Mutating a minibinder against a bacterial beta-lactamase

The starting design was a 63-residue minibinder that laid one of its strands alongside a strand of its target, a bacterial beta-lactamase. All structures and binding effects described here were computed, and none should be taken as an experimental result.

Target sequence: MITHGGGAPGYVSGTVLIPGRNAGFSYFTNAEESFLTRALRSGITDIVMGKTGFDWVADGVRLQREGDAASITAAAEIDAKQAAGAPPSLPLAAYAGTWRDPWYGDITIQARDLQLWLSFSRTPALQGPVEPYDGDTLRTRFPDRREEDVFITFTLENGRPVSATMKAVSPDADFSYDYHDLRLTKV

Starting design: SKKEIDVIAYLNDDNTAIVPLDLEILGKKYDIILLFFFFDDKDRDLVFNLGGYIIRIRIKNRR

Predicted complex (target, then binder):
Amino acid sequence: MITHGGGAPGYVSGTVLIPGRNAGFSYFTNAEESFLTRALRSGITDIVMGKTGFDWVADGVRLQREGDAASITAAAEIDAKQAAGAPPSLPLAAYAGTWRDPWYGDITIQARDLQLWLSFSRTPALQGPVEPYDGDTLRTRFPDRREEDVFITFTLENGRPVSATMKAVSPDADFSYDYHDLRLTKV
Amino acid sequence: SKKEIDVIAYLNDDNTAIVPLDLEILGKKYDIILLFFFFDDKDRDLVFNLGGYIIRIRIKNRR
């Protein structure tokens, strides 16, 4: 297993089958950048297929630059929406508890003085403060800036939170944690 | 300016070939391993552009 937690870079891989050419290939690389893995996959496929001329690396670099600029803009828009957001409908302590997804495990939200602190049982390094965003949606501010912040949207029944969903704050979120599949219920 | 890589790889008995590449793209070093698998034992001469490189992979059947 290749991991970032010990300081070692991760490896990514992929496999392409090209039946019409009686060929296929796999790639294994320490490149985590999506533009490079896309360029490997698409560029080699083009050549095996007999296609030429398209510079997948140049296209991937352009898309990376456009994505970086869009990410800065999106972050600024999110900050502005947060500043204009409605206050939570409940005191912050009301959102605390153990929140369980049957497949992905537990999320613990602790009330600490005037702050909420979120942690994942299966990913202990992923933890940090939680603050209001808009109404019954809160957001994280993970201290490890390599980790994606999340929105947590609570559903209330009889004035108390009973379930929650998560969504990455960044629209370009890493699929490693697949936050949009979480369906949390209070334990 | 383009850099050139010219690699000869030989088919294994199962018609596979392993091609390691060490590339520097946008100032960062990358280790890349390509594993080709074919349904026949024909030679291939693959030429492509990747990250400022012209890469030629010559896959040969020694059988």
């Amino acid at each position: 297993m290749i991991t970032h937690g010990g300081g070692a870079p991760g490896y990514v891989s992929g496999t392409v089958l090209i039946p019409g050419r009686n060929a296929g290939f796999s790639y294994f690389t320490n490149a985590e950048e999506s533009f490079l893995t896309r360029a490997l996959r698409s560029g080699i496929t083009d050549i095996v297929m007999g296609k030429t001329g398209f510079d997948w690396v140049a296209d991937g670099v352009r898309l990376q630059r456009e994505g970086d600029a869009a990410s800065i803009t999106a972050a600024a828009e999110i900050d502005a929406k947060q500043a204009a957001g409605a206050p939570p409908s409940l005191p912050l302590a009301a959102y605390a508890g153990t929140w369980r997804d049957p497949w992905y495990g537990d999320i613990t939200i602790q009330a600490r003085d005037l702050q909420l602190w979120l942690s994942f049982s299966r990913t202990p390094a992923l933890q940090g403060p939680v603050e209001p965003y808009d109404g019954d949606t809160l957001r994280t501010r993970f201290p490890d800036r390599r980790e994606e912040d999340v929105f947590i949207t609570f559903t209330l029944e009889n004035g108390r939170p009973v379930s929650a969903t998560m969504k990455a704050v960044s629209p370009d979120a890493d699929f490693s944690y697949d936050y949009h599949d979480l369906r949390l219920t209070k334990v | 300016s383009k850099k050139e890589i010219d690699v000869i790889a030989y088919l294994n008995d199962d018609n596979t070939a392993i091609v390691p590449l060490d590339l520097e793209i946008l100032g960062k070093k990358y280790d890349i391993i390509l594993l080709f698998f074919f349904f026949d034992d024909k030679d291939r001469d693959l030429v492509f552009n990747l990250g400022g490189y012209i890469i030629r992979i010559r896959i040969k059947n020694r059988r």

The binder's third strand and the loop after it paired with the target through backbone hydrogen bonds: binder D31 with target N30, I33 with F28, L35 with S26, F37 with G24, and F39 with N22. Binder I32, L34 and F36, joined by L46, F48 and L50 from the fourth strand, covered a hydrophobic helical surface that included target L40, I44 and I47. Binder K28 and Y30 both engaged target E33. Each trial was made on the incumbent, the best design up to that point.

Trial 1 combined L to V at position 50 with G to I at position 51. The variant was expected to bind as well as the incumbent. Binder L50 had rested on target A39, L40 and V57, whereas in the shifted pose valine only grazed target L36, and the new isoleucine found no lasting partner. The contacts did not explain why this cost nothing, and neither mutation was kept.

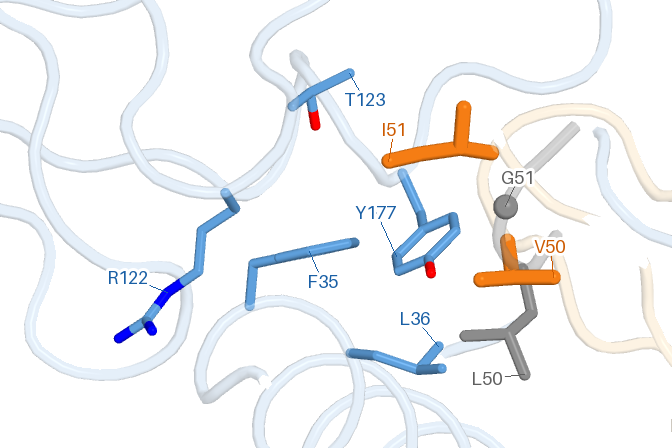
L to V at position 50 and G to I at position 51 near target F35 and L36, with the old binder laid onto the new pose, old side chains gray, new ones orange and target residues blue. Throughout, dashed lines are the polar contacts of just the one model drawn; only those that persist from model to model count as bonds in the text.

Trial 2 changed D to N at position 31, and predicted affinity stayed flat. Asparagine kept the hydrogen bonds to target T29 and N30. These came from the binder's backbone, which probably made the side chain's charge unimportant.

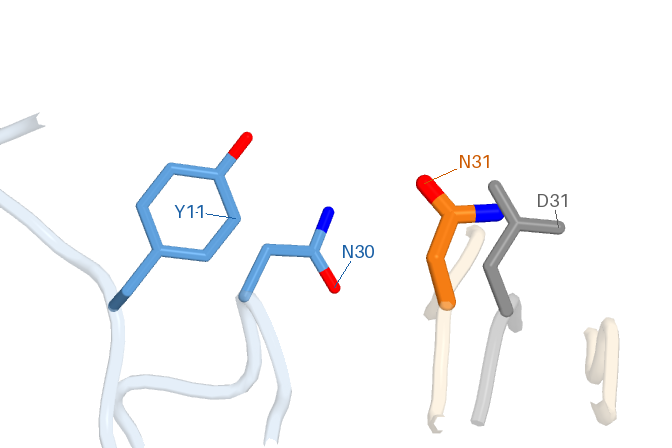
D to N at position 31, with target Y11 and N30.

Trial 3 introduced I to L at position 33, with no appreciable effect on predicted binding. Leucine lost the side-chain packing against target F28 but preserved the backbone bond to it, suggesting that the pairing mattered more.

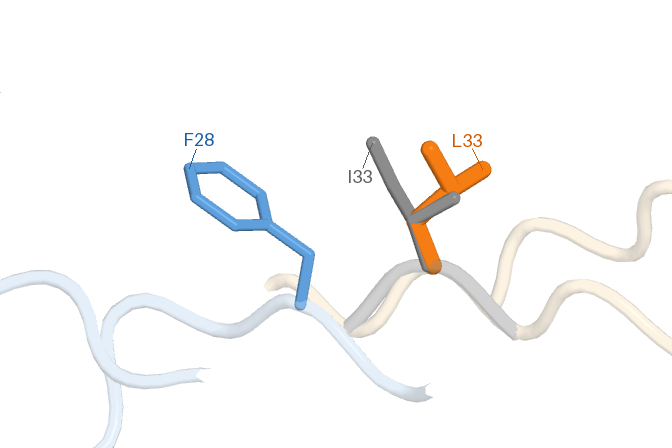
I to L at position 33, with target F28.

Trial 4 made L to V at position 50 alone, and the modelled grip was about as tight as the incumbent's. The shorter side chain still reached target V57 but no longer A39 or L40. The edge of this hydrophobic patch apparently tolerated being less well filled.

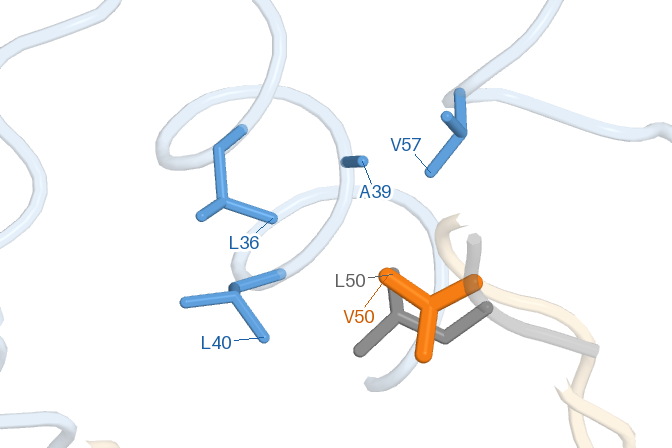
L to V at position 50, with target L36, A39, L40 and V57.

Trial 5 changed I to V at position 25, in the second strand. Estimated affinity was close to the incumbent's. Isoleucine had leaned on target L36, while valine, one carbon smaller, merely brushed target F35, so this contact seemed dispensable.

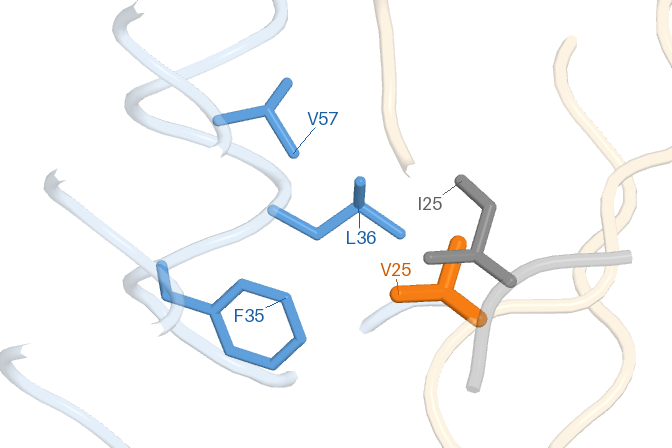
I to V at position 25, with target F35, L36 and V57.

Trial 6 combined K to R at position 28, F to N at position 37 and F to I at position 39. The variant performed worse than the incumbent in the prediction and was dropped. Binder K28 had formed a salt bridge with target E33, F37 had covered target T15, L17, G24 and F25, and F39 had lain against target N22. The variant could not be placed reliably, so its contacts were unknown. Trading the broad ring of binder F37 for a small polar amide was a plausible cause, but no mutation was isolated.

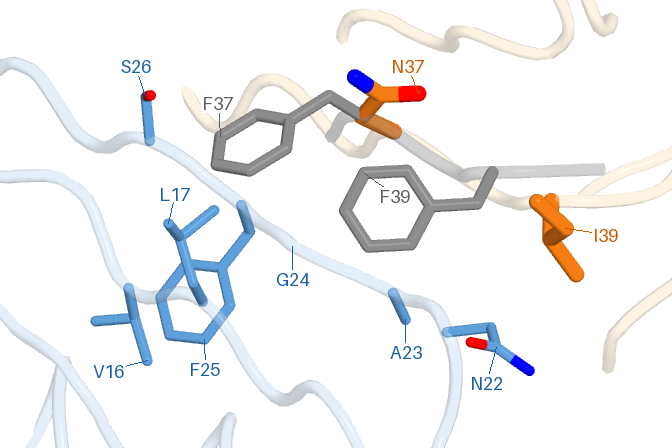
F to N at position 37 and F to I at position 39, with target L17, N22, G24 and F25.

Trial 7 changed G to Y at position 51, and the variant was expected to bind as tightly as the incumbent. Glycine had only skimmed target V57. Tyrosine settled against target F35, L36, G60 and V61 and hydrogen-bonded to the G60 backbone. However, binder L50 came away from target A39 and L40, and binder I33 lost its packing on target F28, so gains and losses may have cancelled.

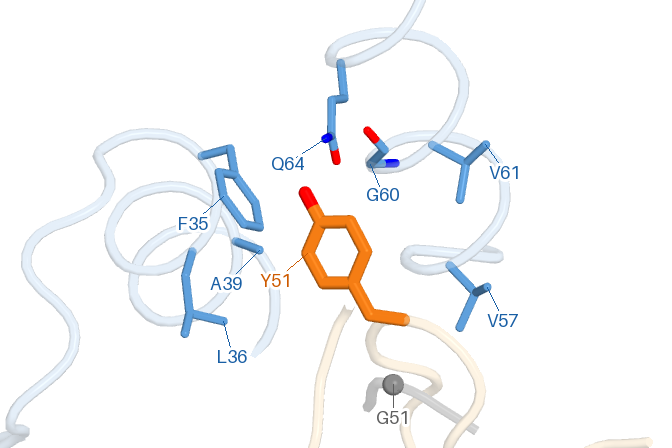
G to Y at position 51, with target F35, L36, G60 and V61.

Trial 8 changed D to G at position 31, and computed affinity registered no real change. Even without a side chain, the residue kept its bonds to target T29 and N30, supporting the idea that it contributed through its backbone.

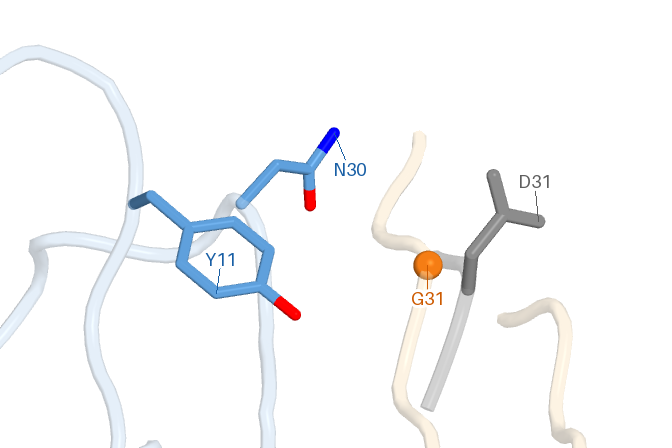
D to G at position 31, with target Y11 and N30.

Trial 9 introduced L to R at position 26, Y to Q at position 30 and F to Q at position 38, which together left predicted binding about the same. Arginine lay against target F35 and V61, more closely than leucine had, but brought its charge near target R65. Glutamine at 30 gave up tyrosine's packing on target A31, E33 and L36 and its hydrogen bond to E33, while glutamine at 38 still met target A23. Binder R44 gained a bond to the backbone of target R21, perhaps helping to offset the losses.

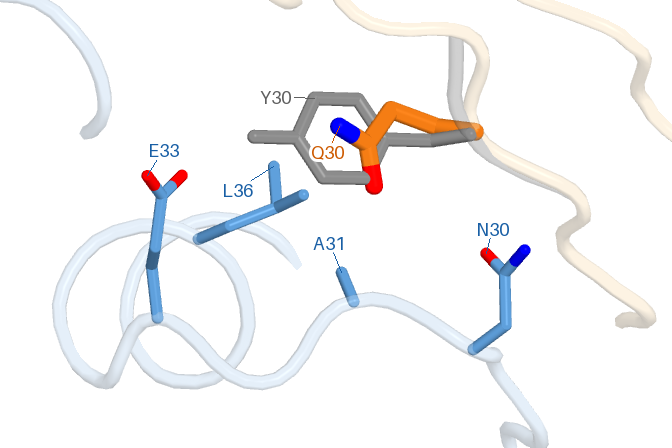
Y to Q at position 30, with target N30, A31, E33 and L36.

Trial 10 made Y to V at position 30, F to Q at position 36 and L to W at position 46. The predicted hold on the target matched the incumbent's. Valine and glutamine made only glancing contacts, giving up the packing around target L36 and on target F25 and I44, respectively. Tryptophan extended from target I47 to V48, and binder K29 and D40 gained hydrogen bonds to target N30 and N22. These additions may have compensated for the missing rings.

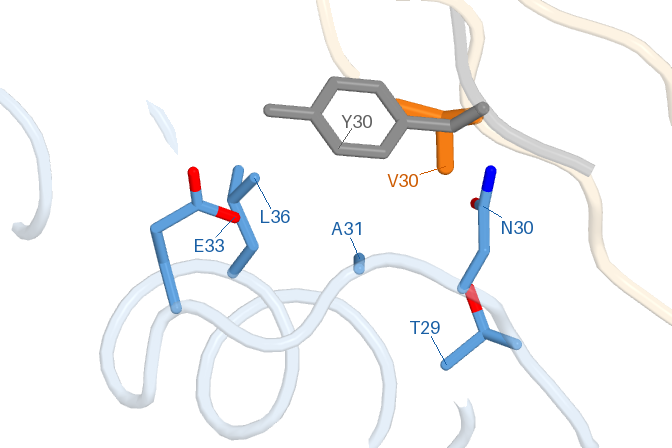
Y to V at position 30, with target T29, N30, A31, E33 and L36.

Trial 11 combined Y to F at position 30, F to Y at position 38 and D to S at position 40. Affinity was estimated to be near the incumbent's. Both rings kept their packing partners, although phenylalanine lacked the hydroxyl to bond with target E33. Serine lost a faint contact with target N22, and binder L50 left target A39. None of these contacts appeared essential.

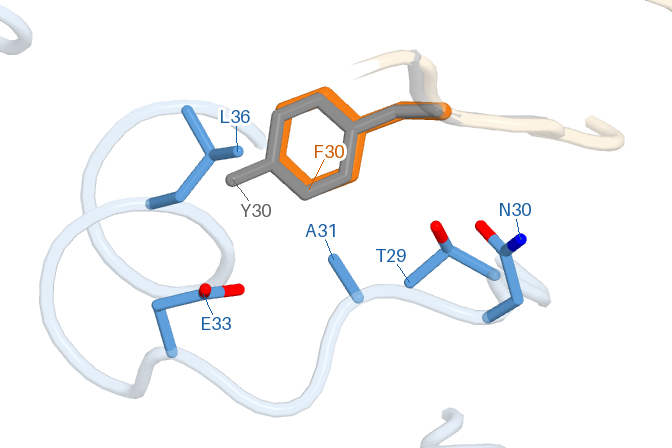
Y to F at position 30, with target A31, E33 and L36.

Trial 12 combined D to L at position 31, D to Y at position 40 and R to N at position 44. In the model, it performed on par with the incumbent. Position 31 again kept its backbone bonds. Tyrosine made fuller contact with target N22, while asparagine lost arginine's slight touch on target R21 and N22, a modest exchange at the rim of the site.

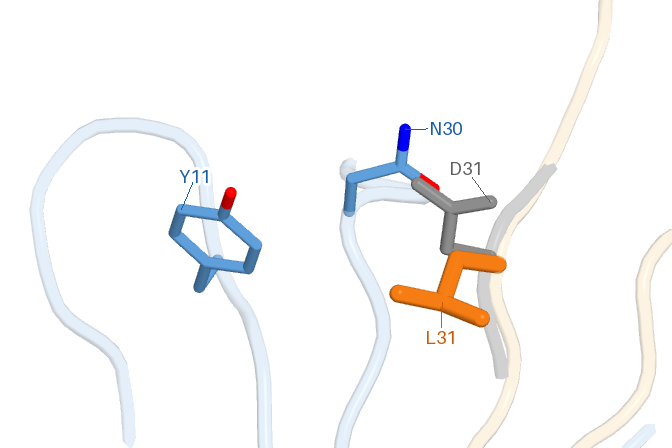
D to L at position 31, with target Y11 and N30.

Trial 13 changed V to I at position 7, and the variant was expected to bind much as the incumbent did. Neither side chain at this first-strand position had a stable contact with the target. The starting design remained the incumbent.

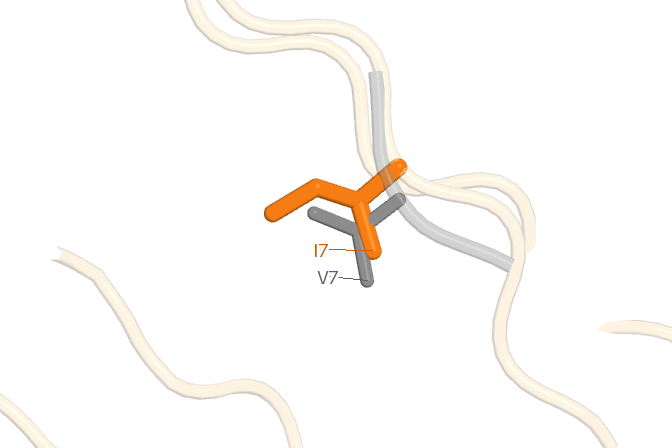
V to I at position 7, with no target residue close enough to draw.

Trial 14 paired I to E at position 32 with F to M at position 48. Predicted affinity went up, and the variant became the incumbent. Position 32 left target L40, hydrogen-bonded to target Y11 and took over the backbone bonds to target T29 and N30 from binder D31. Binder L34 now paired with target F28, and binder L35 lay on target Y27 and I44, so the strand had slipped by one residue, plausibly sparing glutamate a hydrophobic setting. Flexible methionine retained target I44 and I47 and also reached G43, where the absence of a side chain leaves room on the helix. Neither mutation could be credited alone.

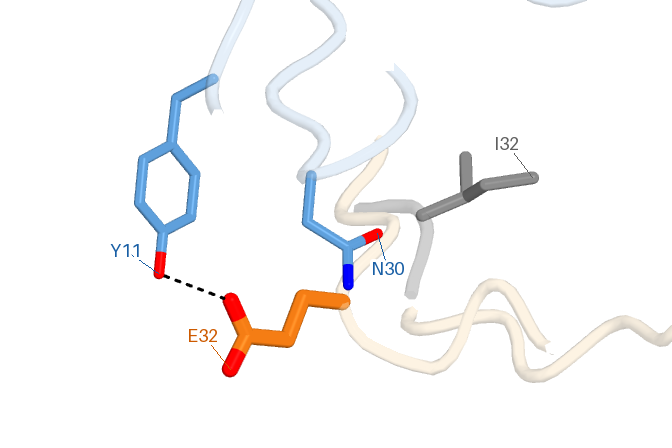
I to E at position 32, with target Y11 and N30 and the old binder laid onto the new pose.

Trial 15 introduced Y to H at position 30 and F to G at position 38, which impaired predicted binding, and both were discarded. Binder Y30 had engaged target A31, E33 and L36. In the slipped arrangement, binder F38 had paired with target G24 and covered G24 and F25. No dependable pose emerged for the variant. Since position 30 had tolerated other residues, albeit in the earlier arrangement, the likelier cause was glycine, which removes a ring and tends to destabilize strands.

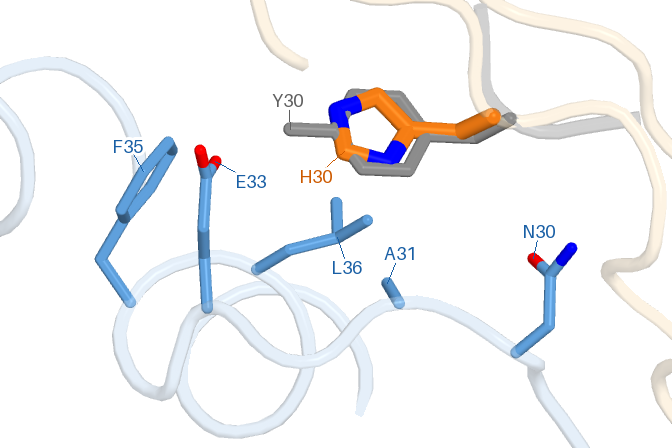
Y to H at position 30, with target A31, E33 and L36.

Trial 16 made K to R at position 3, E to I at position 32 and N to T at position 49. The binder was predicted to grip more tightly than the incumbent and replaced it. Isoleucine returned to target L40 and the original pairing came back, with binder D31 again bonded to target T29 and N30. Threonine, a good strand former, rested against target D55, where asparagine had only brushed target G53 to D55. Position 3 made no lasting contact before or after. The individual contributions were not separated, but glutamate at 32 was evidently unnecessary for a gain over the start.

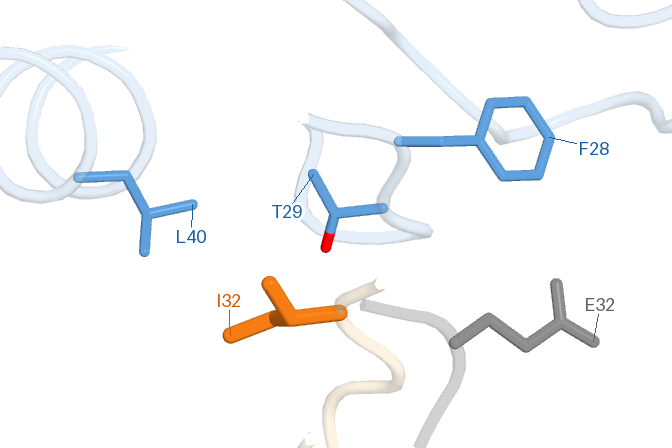
E to I at position 32, with target F28, T29 and L40 and the old binder laid onto the new pose.

Trial 17 changed L to I at position 34. Estimated affinity was higher than the incumbent's, and the mutation was kept. Isoleucine stayed on target I44 but lost target Y27. Meanwhile binder F36 reached target V48, binder T49 met target G53, and the backbone of binder V47 bonded to target T52. Beta-branched isoleucine suits strands and may have helped the neighbouring residues seat more closely.

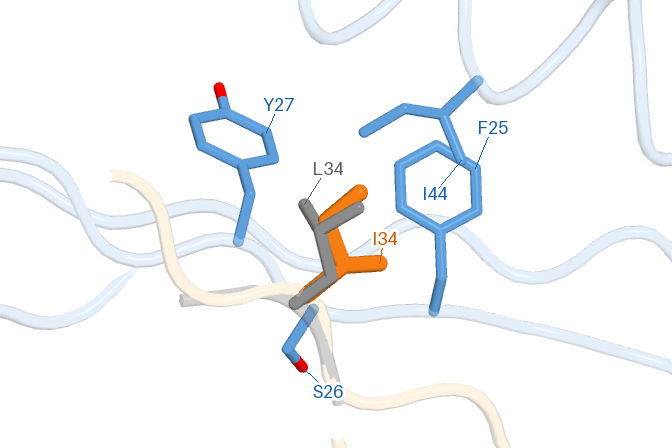
L to I at position 34, with target F25, S26, Y27 and I44.

That variant was the best overall, with a confidently modelled interface and far better predicted binding than the start. It carried K to R at position 3, L to I at position 34, F to M at position 48 and N to T at position 49.

Final design: SKREIDVIAYLNDDNTAIVPLDLEILGKKYDIIILFFFFDDKDRDLVMTLGGYIIRIRIKNRR

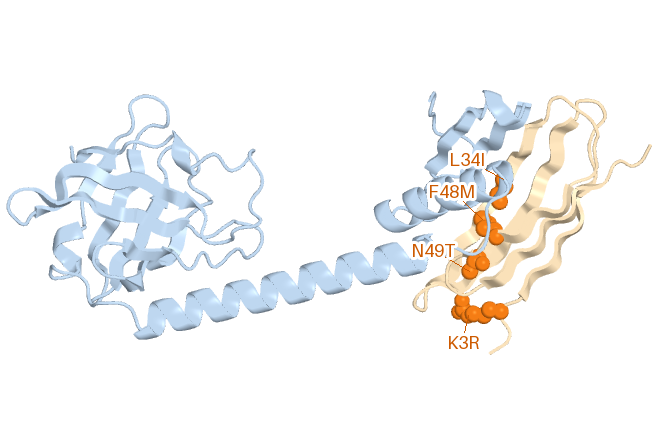
The final complex, with the target pale blue, the binder pale orange and side chains that differ from the start shown as orange spheres.

For this target, the predictions favored a binder strand running from position 31 to 39 and paired with target N30 back to N22, with hydrophobic side chains over the adjacent helix. Isoleucine at binder position 34, against target I44, was the only isolated improvement. The best design also placed isoleucine at 32 on target L40, phenylalanine at 36 on target F25, I44 and V48, methionine at 48 over target G43, I44 and I47, and threonine at 49 beside target G53 and D55, with leucines at 46 and 50 completing the cover. Binder position 31 needed little beyond its backbone, and positions 25, 30, 33, 50 and 51 tolerated changes without gaining from them. The predictions argued against replacing whichever aromatic residue faced target G24 and F25, binder F37 or F38 depending on the pairing, with a small polar residue or glycine, although both such variants carried other mutations too.